Q: The target is a MEKHLA domain-containing protein from Spizellomyces.

Target sequence: MWYHTPTTLGNVHRAIVSFHHYFNQTLVPFTARPSKNELLKVADTVYALPFIFLTHTGTPTGGHDPIYNFGNEKALSVFGRTPAELLQFPSRLSAGPDERTRREDFMREVAVKGCVKDYDCIRVKKDGSPLKMWDGYVWNVRDESGEIVGQAAMFKKWQDQ

Starting nanobody, numbered sequentially like the target: QVQLQESGGGLVQAGGSLRLSCAASGRTFSDLNFGWYRQAPGKERELVATISYEGFTHYADSVRGRFTIARDNAKNTVYLQMNSLNPEDTAVYYCNAIESVSIFGPVIEYWGQGTQVTVSS

Structure prediction before any mutation:
């Protein structure tokens, strides 16, 4: 599987542990200090979830667009993207942060609280067509020391427009 | 801010052609995804065609093979070439733009005012 790299397995595990931390719910069973086989099982289970699941790593310092490092099977299918396209740096590190973008994006809530629930959004698929997603969760991904090392999102509902 | 202005609508006989234009002003045109939508009286607005910032396209089944969406980044304009028009294509046509942002970034949509297309039998 394309996501079976040590780095990606670790990032997915951290996203799952962080989901539990922020929402007091267990999305996928995990252990705090997983073996390699436990990391594989978590990632394979997340990959097969019937929800859109995405995570990225990036610095919390501003100015840089996030770099996606994992999207599950449902996310790839719904967006019409390949793993390679998901893993590429956005070629249009588009317009550095826009003040409008900051005010609308994620609501300061994720920046302040580290998570948001009941999130709705519209995104575009590869062909430019709109995709509405809702019943969503967005959360910061923490490492073992509690430092923020990325973000994750999960959406339980979506509709082509 | 992005401003969208449609033009090129009008009255045309069945089997005829029209080309709609959507002029965009404001922010970076090449980062936007565009779409054409239409709304007939008493119906909901429906997607007609889209073109991503990368140039990939999508068409509604009802227009596939008859309509072509294209973008000209040098002129900041998106076109909808409509061929083999029939009376069911009669509607107000709207240009739409969506800024391409990460899944964790904002969704910013822009809409034009619309242009009427009327196809007579």
């Amino acid at each position: 599987m394309w996501y079976h790299t040590p780095t990606t397995l670790g990032n997915v595990h951290r996203a799952i542990v962080s989901f539990h931390h922020y929402f007091n719910q267990t999305l996928v069973p995990f252990t705090a200090r997983p073996s390699k086989n436990e990391l594989l099982k978590v990632a394979d289970t997340v990959y097969a979830l019937p929800f859109i699941f995405l995570t990225h790593t990036g610095t919390p310092t501003g100015g840089h667009d996030p770099i996606y490092n994992f999207g599950n099977e449902k996310a790839l299918s719904v967006f019409g993207r390949t793993p390679a396209e998901l893993l590429q740096f956005p070629s249009r590190l588009s317009a550095g942060p826009d003040e409008r973008t900051r005010r609308e994006d994620f609501m300061r809530e994720v920046a302040v609280k580290g998570c948001v629930k009941d999130y709705d959004c519209i995104r575009v698929k590869k062909d430019g067509s709109p995709l509405k997603m809702w019943d969503g969760y967005v959360w910061n991904v923490r490492d073992e020391s509690g430092e923020i090392v990325g973000q994750a999102a999960m959406f339980k509902k979506w509709q082509d427009q | 801010q992005v401003q969208l202005q449609e033009s090129g609508g009008g009255l045309v006989q069945a089997g005829g052609s029209l080309r709609l234009s959507c002029a965009a002003s404001g922010r970076t045109f090449s980062d936007l995804n565009f779409g054409w939508y239409r709304q007939a009286p008493g119906k909901e607005r429906e997607l007609v065609a889209t073109i991503s910032y990368e140039g990939f396209t999508h068409y509604a089944d009802s227009v596939r093979g008859r309509f072509t969406i294209a973008r000209d980044n040098a002129k900041n304009t998106v076109y909808l070439q409509m061929n083999s028009l029939n009376p069911e294509d009669t509607a107000v046509y709207y240009c739409n733009a969506i800024e391409s942002v990460s899944i964790f970034g904002p969704v910013i949509e822009y809409w034009g005012q619309g242009t009427q297309v009327t196809v007579s039998s």

A: All structures and binding effects here are computed predictions, and none is a measurement.

Q: What do N33D in the binder's CDR1 and F56H in CDR2 do?

A: Predicted affinity falls sharply. In the starting design, our template, N33 rests against target V124 and F56 against target K126. The variant has no reliable pose, so its contacts are unknown. A charge beside valine or a smaller, more polar ring beside lysine could be responsible.

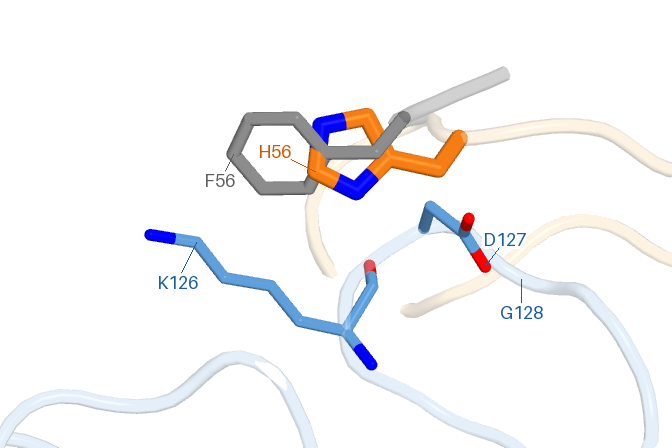
F56H near target K126, D127 and G128, with the old side chain gray, the new one orange and target residues blue. In every panel, a dashed line is a polar contact in that particular model; some don't hold up in repeat predictions, and the text doesn't count them.

Q: What about S100T and V107F, both in CDR3?

A: This variant is predicted to bind much better and becomes the template. S100 only grazes target V124, whereas T100, with an extra methyl group, packs against target F89. V107 contacts target I122 and R123, while F107 rests on I122 alone. Both edits add nonpolar surface beside hydrophobic residues, which plausibly helps, though neither is tested separately.

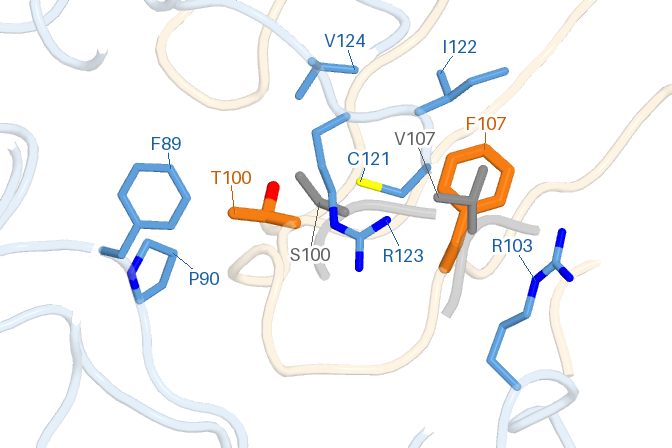
S100T and V107F, with target F89, I122, R123 and V124.

Q: How do F107S and I108L in CDR3 fare?

A: Predicted affinity decreases, so the template stays. S107 still touches target I122 and adds hydrogen bonds to its backbone and to target R123. L108 reaches target E99, where I108 has no consistent partner. Nearby contacts shift: binder I103 and G105 gain some, while S102 and F104 each lose one. The new hydrogen bonds may not repay the loss of an aromatic ring against I122.

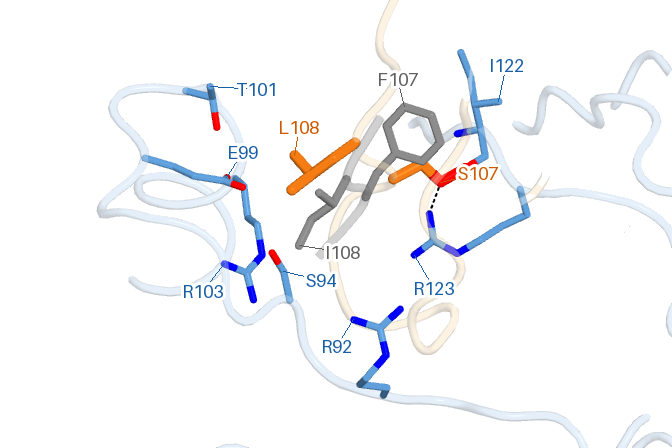
F107S and I108L, with target E99, I122 and R123.

Q: And E99L with I103V, also in CDR3?

A: Predicted affinity rises, and both edits join the template. Binder E99 has no lasting contact, and L99 just brushes target L93. The smaller V103 keeps isoleucine's packing on target L54, Y68 and F155 but gives up R123 and A153. Its backbone still hydrogen-bonds to Y68, with Y119 replacing R123 as its other partner. Binder D31 also gains a salt bridge to target R92. The loop may sit more comfortably, but the credit cannot be divided between the edits.

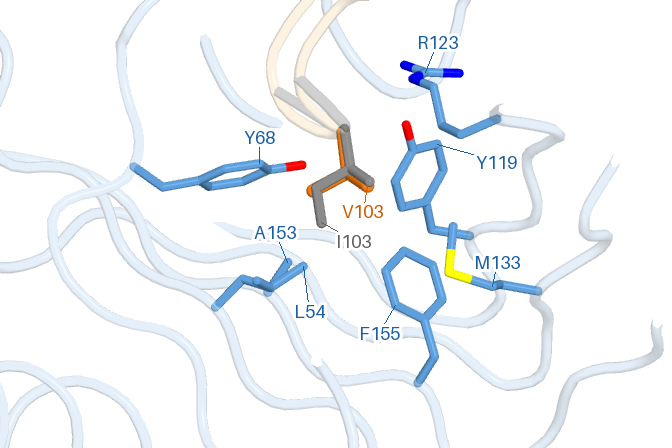
I103V among target L54, Y68, Y119, R123, A153 and F155.

Q: What happens with T50I in CDR2 and F107P in CDR3?

A: The variant is far inferior by the score and has no dependable pose. In the template, T50 hydrogen-bonds to the backbone of target D127 and S129, and F107 covers target I122. Isoleucine lacks the hydroxyl for those bonds, while proline removes the aromatic ring and constrains the backbone. Either could be costly.

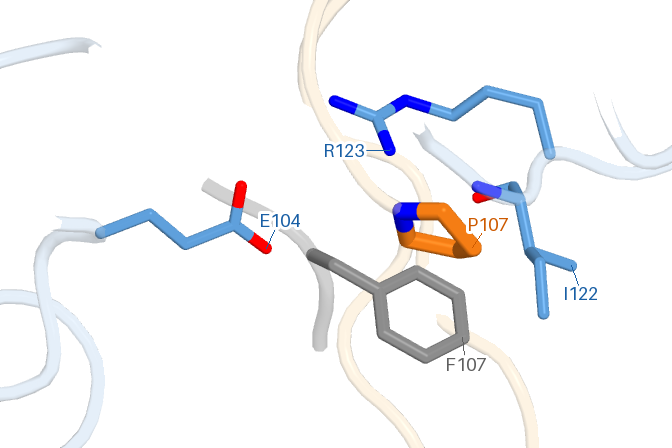
F107P overlaid on the template's pose, with target E104, I122 and R123.

Q: What comes of F56G in CDR2 with F104M in CDR3?

A: Predicted affinity is much lower. F56 lies against target K126 and D127, which glycine hardly reaches, and binder S52 loses its packing on D127 too. F104 fills a pocket formed by target L54, T55, H56, Y68, V138, Q151, A152 and A153. Methionine keeps part of that but loses L54, T55 and Y68, suggesting that a flexible chain fills the space less well than a flat ring.

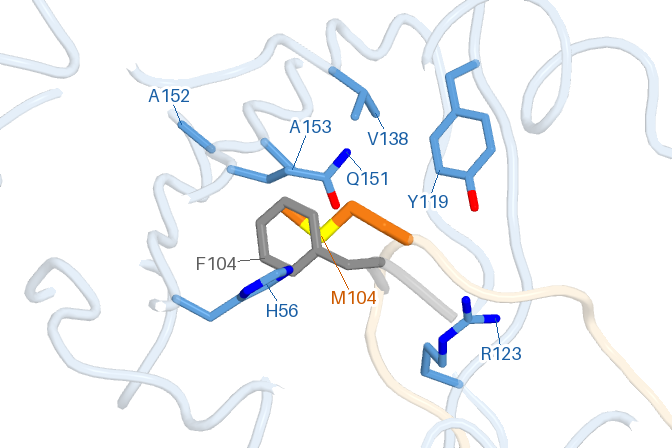
F104M, with target H56, V138, Q151, A152 and A153.

Q: Suppose CDR2 takes F56M and CDR3 takes S102D?

A: That variant is predicted to bind far worse. M56 touches target K126 and D127 just as phenylalanine does. D102 keeps serine's packing on target Y68 and backbone hydrogen bond to R123, and adds contact with F89. These contacts do not explain the drop, although placing a carboxylate between aromatic residues may carry a desolvation cost.

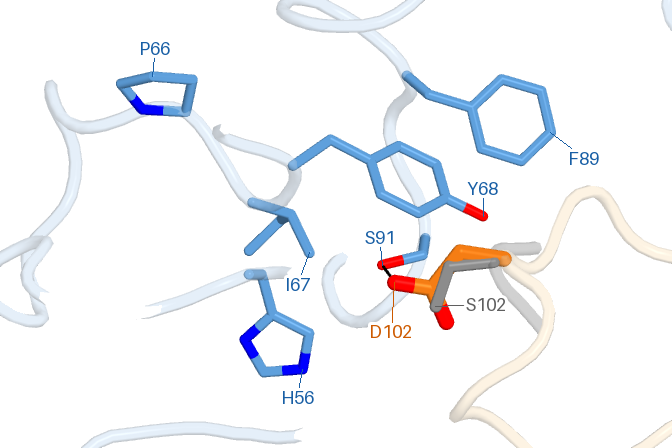
S102D, with target P66, Y68 and F89.

Q: What about S52Q and T57R in CDR2?

A: Predicted affinity decreases steeply, and no trustworthy pose emerges. The template's S52 hydrogen-bonds to the backbone of target K126 and sits against D127, which T57 only skims. Both replacements are longer and may crowd this close approach to the target loop.

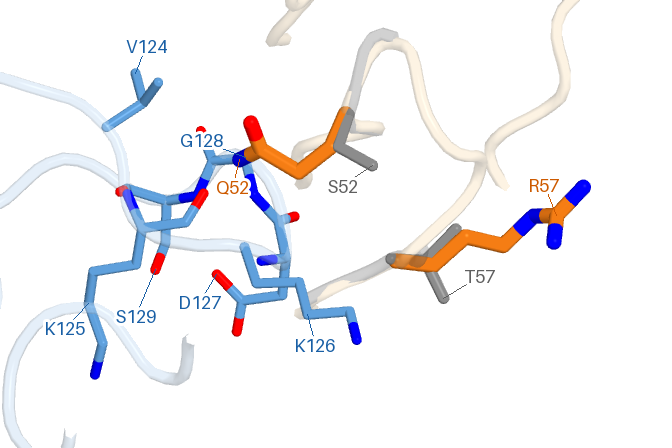
S52Q and T57R overlaid on the template's pose, beside target K126, D127 and G128.

Q: How does CDR3 respond to V101A and V103P?

A: The result is much inferior by the score. V101 packs against target D65 and makes a backbone hydrogen bond to R123, whereas A101 loses both and merely grazes F89 and P90. P103 keeps target L54 but loses packing on Y68 and F155, and its backbone bonds to R123 in place of Y68 and Y119. Proline has no amide hydrogen and restricts the backbone, so it may reshape the loop tip.

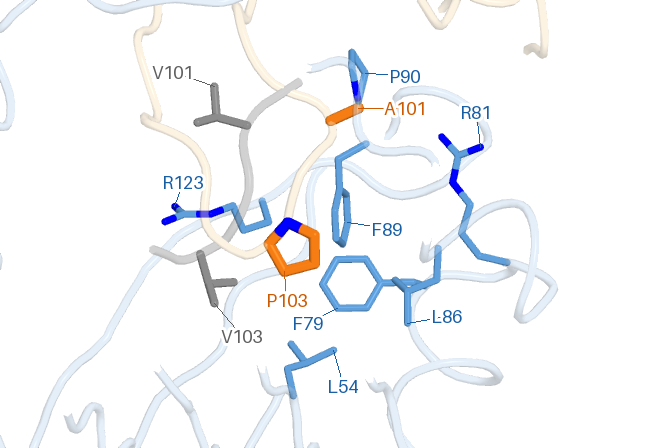
V101A and V103P, with target L54, F89, P90 and R123.

Q: And S102T with V103E in the same loop?

A: Predicted affinity falls a long way, with no credible pose to inspect. In the template, S102 leans on target Y68, and V103 nestles among L54, Y68 and F155. Glutamate would bring a charge into that hydrophobic patch, a likely penalty, though threonine's added branch could also interfere.

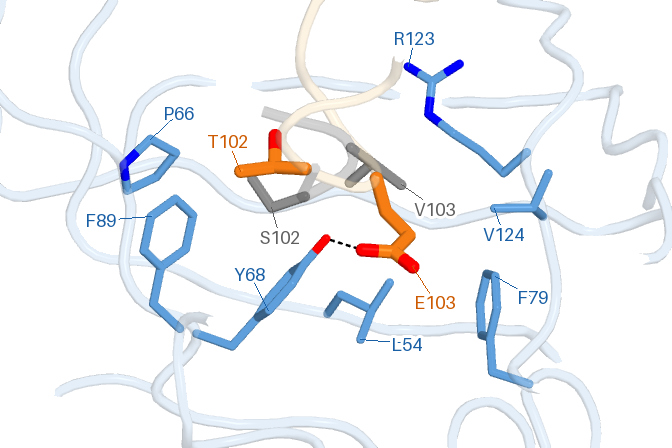
S102T and V103E, with target L54, Y68, F79 and R123.

Q: What if N33Y in CDR1 accompanies F104M in CDR3?

A: This pair is predicted to bind much worse, and its placement is uncertain. Tyrosine may be too bulky where N33 meets target V124, and methionine again removes the ring from the pocket around target H56 and Y68. Since F104M is never tried alone, its share remains unclear.

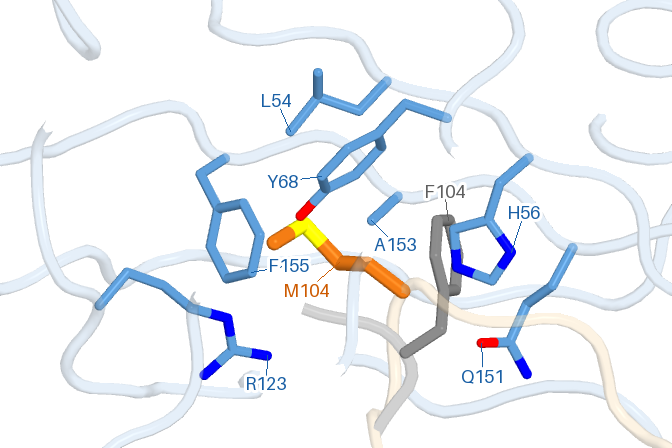
F104M, with target L54, H56, Y68, Q151 and A153.

Q: What do S52D in CDR2 and I108L in CDR3 give?

A: Predicted affinity is far lower, and the model finds no convincing pose. Aspartate would replace the hydroxyl that bonds to the backbone of target K126 with a negative charge next to target D127. I108 packs on target A95 and E99 in the current template, so leucine's different branching might matter too.

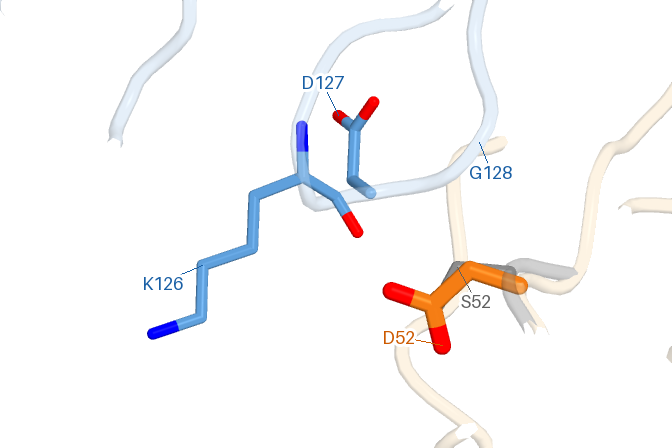
S52D overlaid on the template's pose, beside target K126, D127 and G128.

Q: How about Y53K in CDR2 with G105D in CDR3?

A: The variant is predicted to bind worse. Y53 packs on target P90, which lysine scarcely touches. D105 retains glycine's backbone hydrogen bond to target R123 and adds contact with R92. However, binder D31 loses its salt bridge to R92, and binder V103 its packing on target Y68. The new aspartate may compete for the arginine or nudge the loop aside.

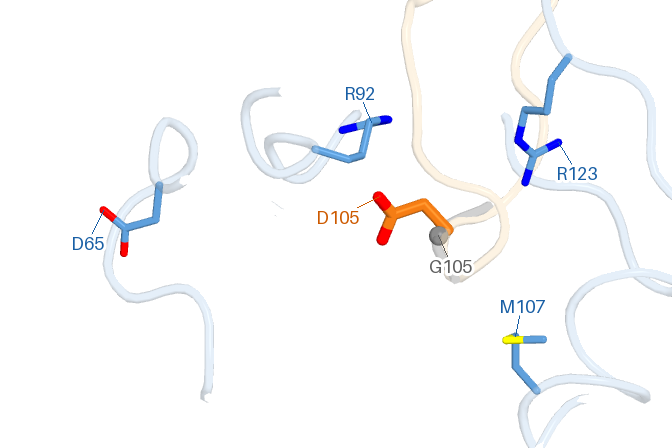
G105D, with target D65, R92, M107 and R123.

Q: What follows from D31Y in CDR1 and F104L in CDR3?

A: Predicted affinity decreases markedly. Y31 trades the salt bridge with target R92 for a hydrogen bond and packs on L93. L104 gains a backbone hydrogen bond to target R103 but keeps only H56, V138 and Q151 from the pocket. Binder V101 picks up target F89 and L93, while T100 loses F89 and V103 loses its bond to Y119. A partly empty pocket and a missing charge pair probably outweigh the gains.

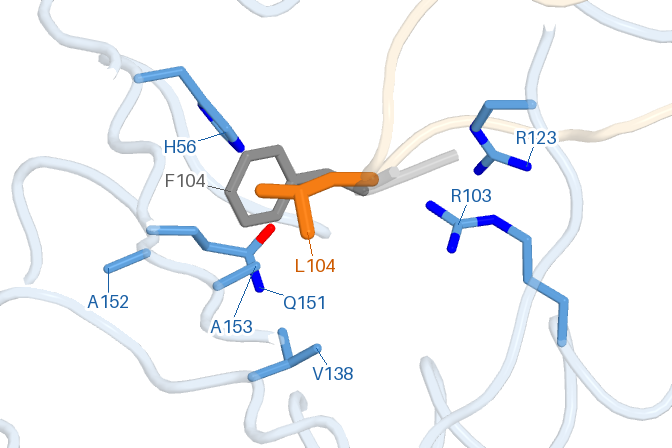
F104L, with target H56, R103, V138 and Q151.

Q: And R27N in CDR1 with F104T in CDR3?

A: By the score, this variant is far inferior. R27 forms a salt bridge with target E99, while N27 has no stable partner. T104 hydrogen-bonds to target H56 and Q151 but packs only on H56 and V138. Binder Y53 and V101 gain contacts with target F89 and L93, respectively. As with methionine and leucine, the pocket appears underfilled, though the lost salt bridge may contribute.

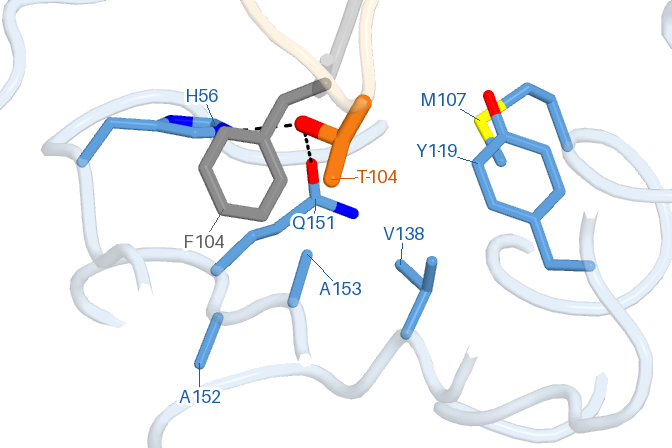
F104T, with target H56, V138, Q151 and A153.

Q: Which design comes out best overall?

A: The template carrying E99L, S100T, I103V and V107F. It is predicted to bind much better than the starting nanobody, and its interface is modelled with confidence.

Final sequence: QVQLQESGGGLVQAGGSLRLSCAASGRTFSDLNFGWYRQAPGKERELVATISYEGFTHYADSVRGRFTIARDNAKNTVYLQMNSLNPEDTAVYYCNAILTVSVFGPFIEYWGQGTQVTVSS

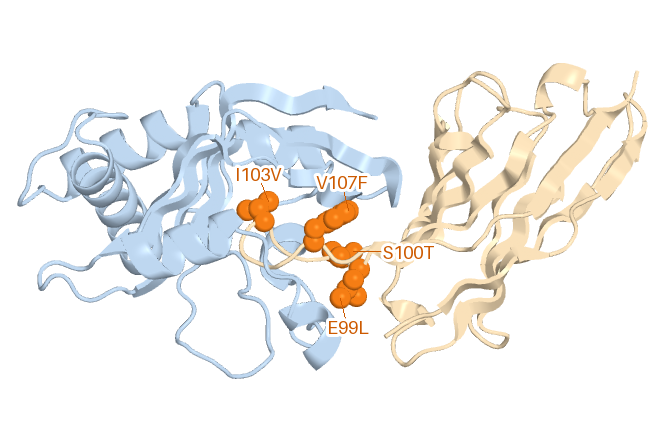
The final complex, with the target pale blue, the binder pale orange and side chains that differ from the start as orange spheres.

Q: What does this target want from a binder?

A: The predictions favor a hydrophobic CDR3 tip: phenylalanine at 104 for the pocket around target H56, Y68 and A153, and a compact valine at 103 against L54, Y68 and F155. They also favor threonine at 100 beside target F89, phenylalanine at 107 on I122, and backbone hydrogen bonds from binder V101, S102 and G105 to target R123.

In CDR2, the preference is for small hydroxyl side chains at 50 and 52 to bond with the target's K126–S129 backbone, and aromatic rings at 53 and 56. In CDR1, R27 and D31 pair with target E99 and R92, while N33 meets V124.

The predictions discourage smaller replacements for binder F104, proline at 103 or 107, acidic residues at the CDR3 tip, and extra bulk or charge at 33 and 52. Because every variant combines two edits, each preference for an individual residue remains an inference.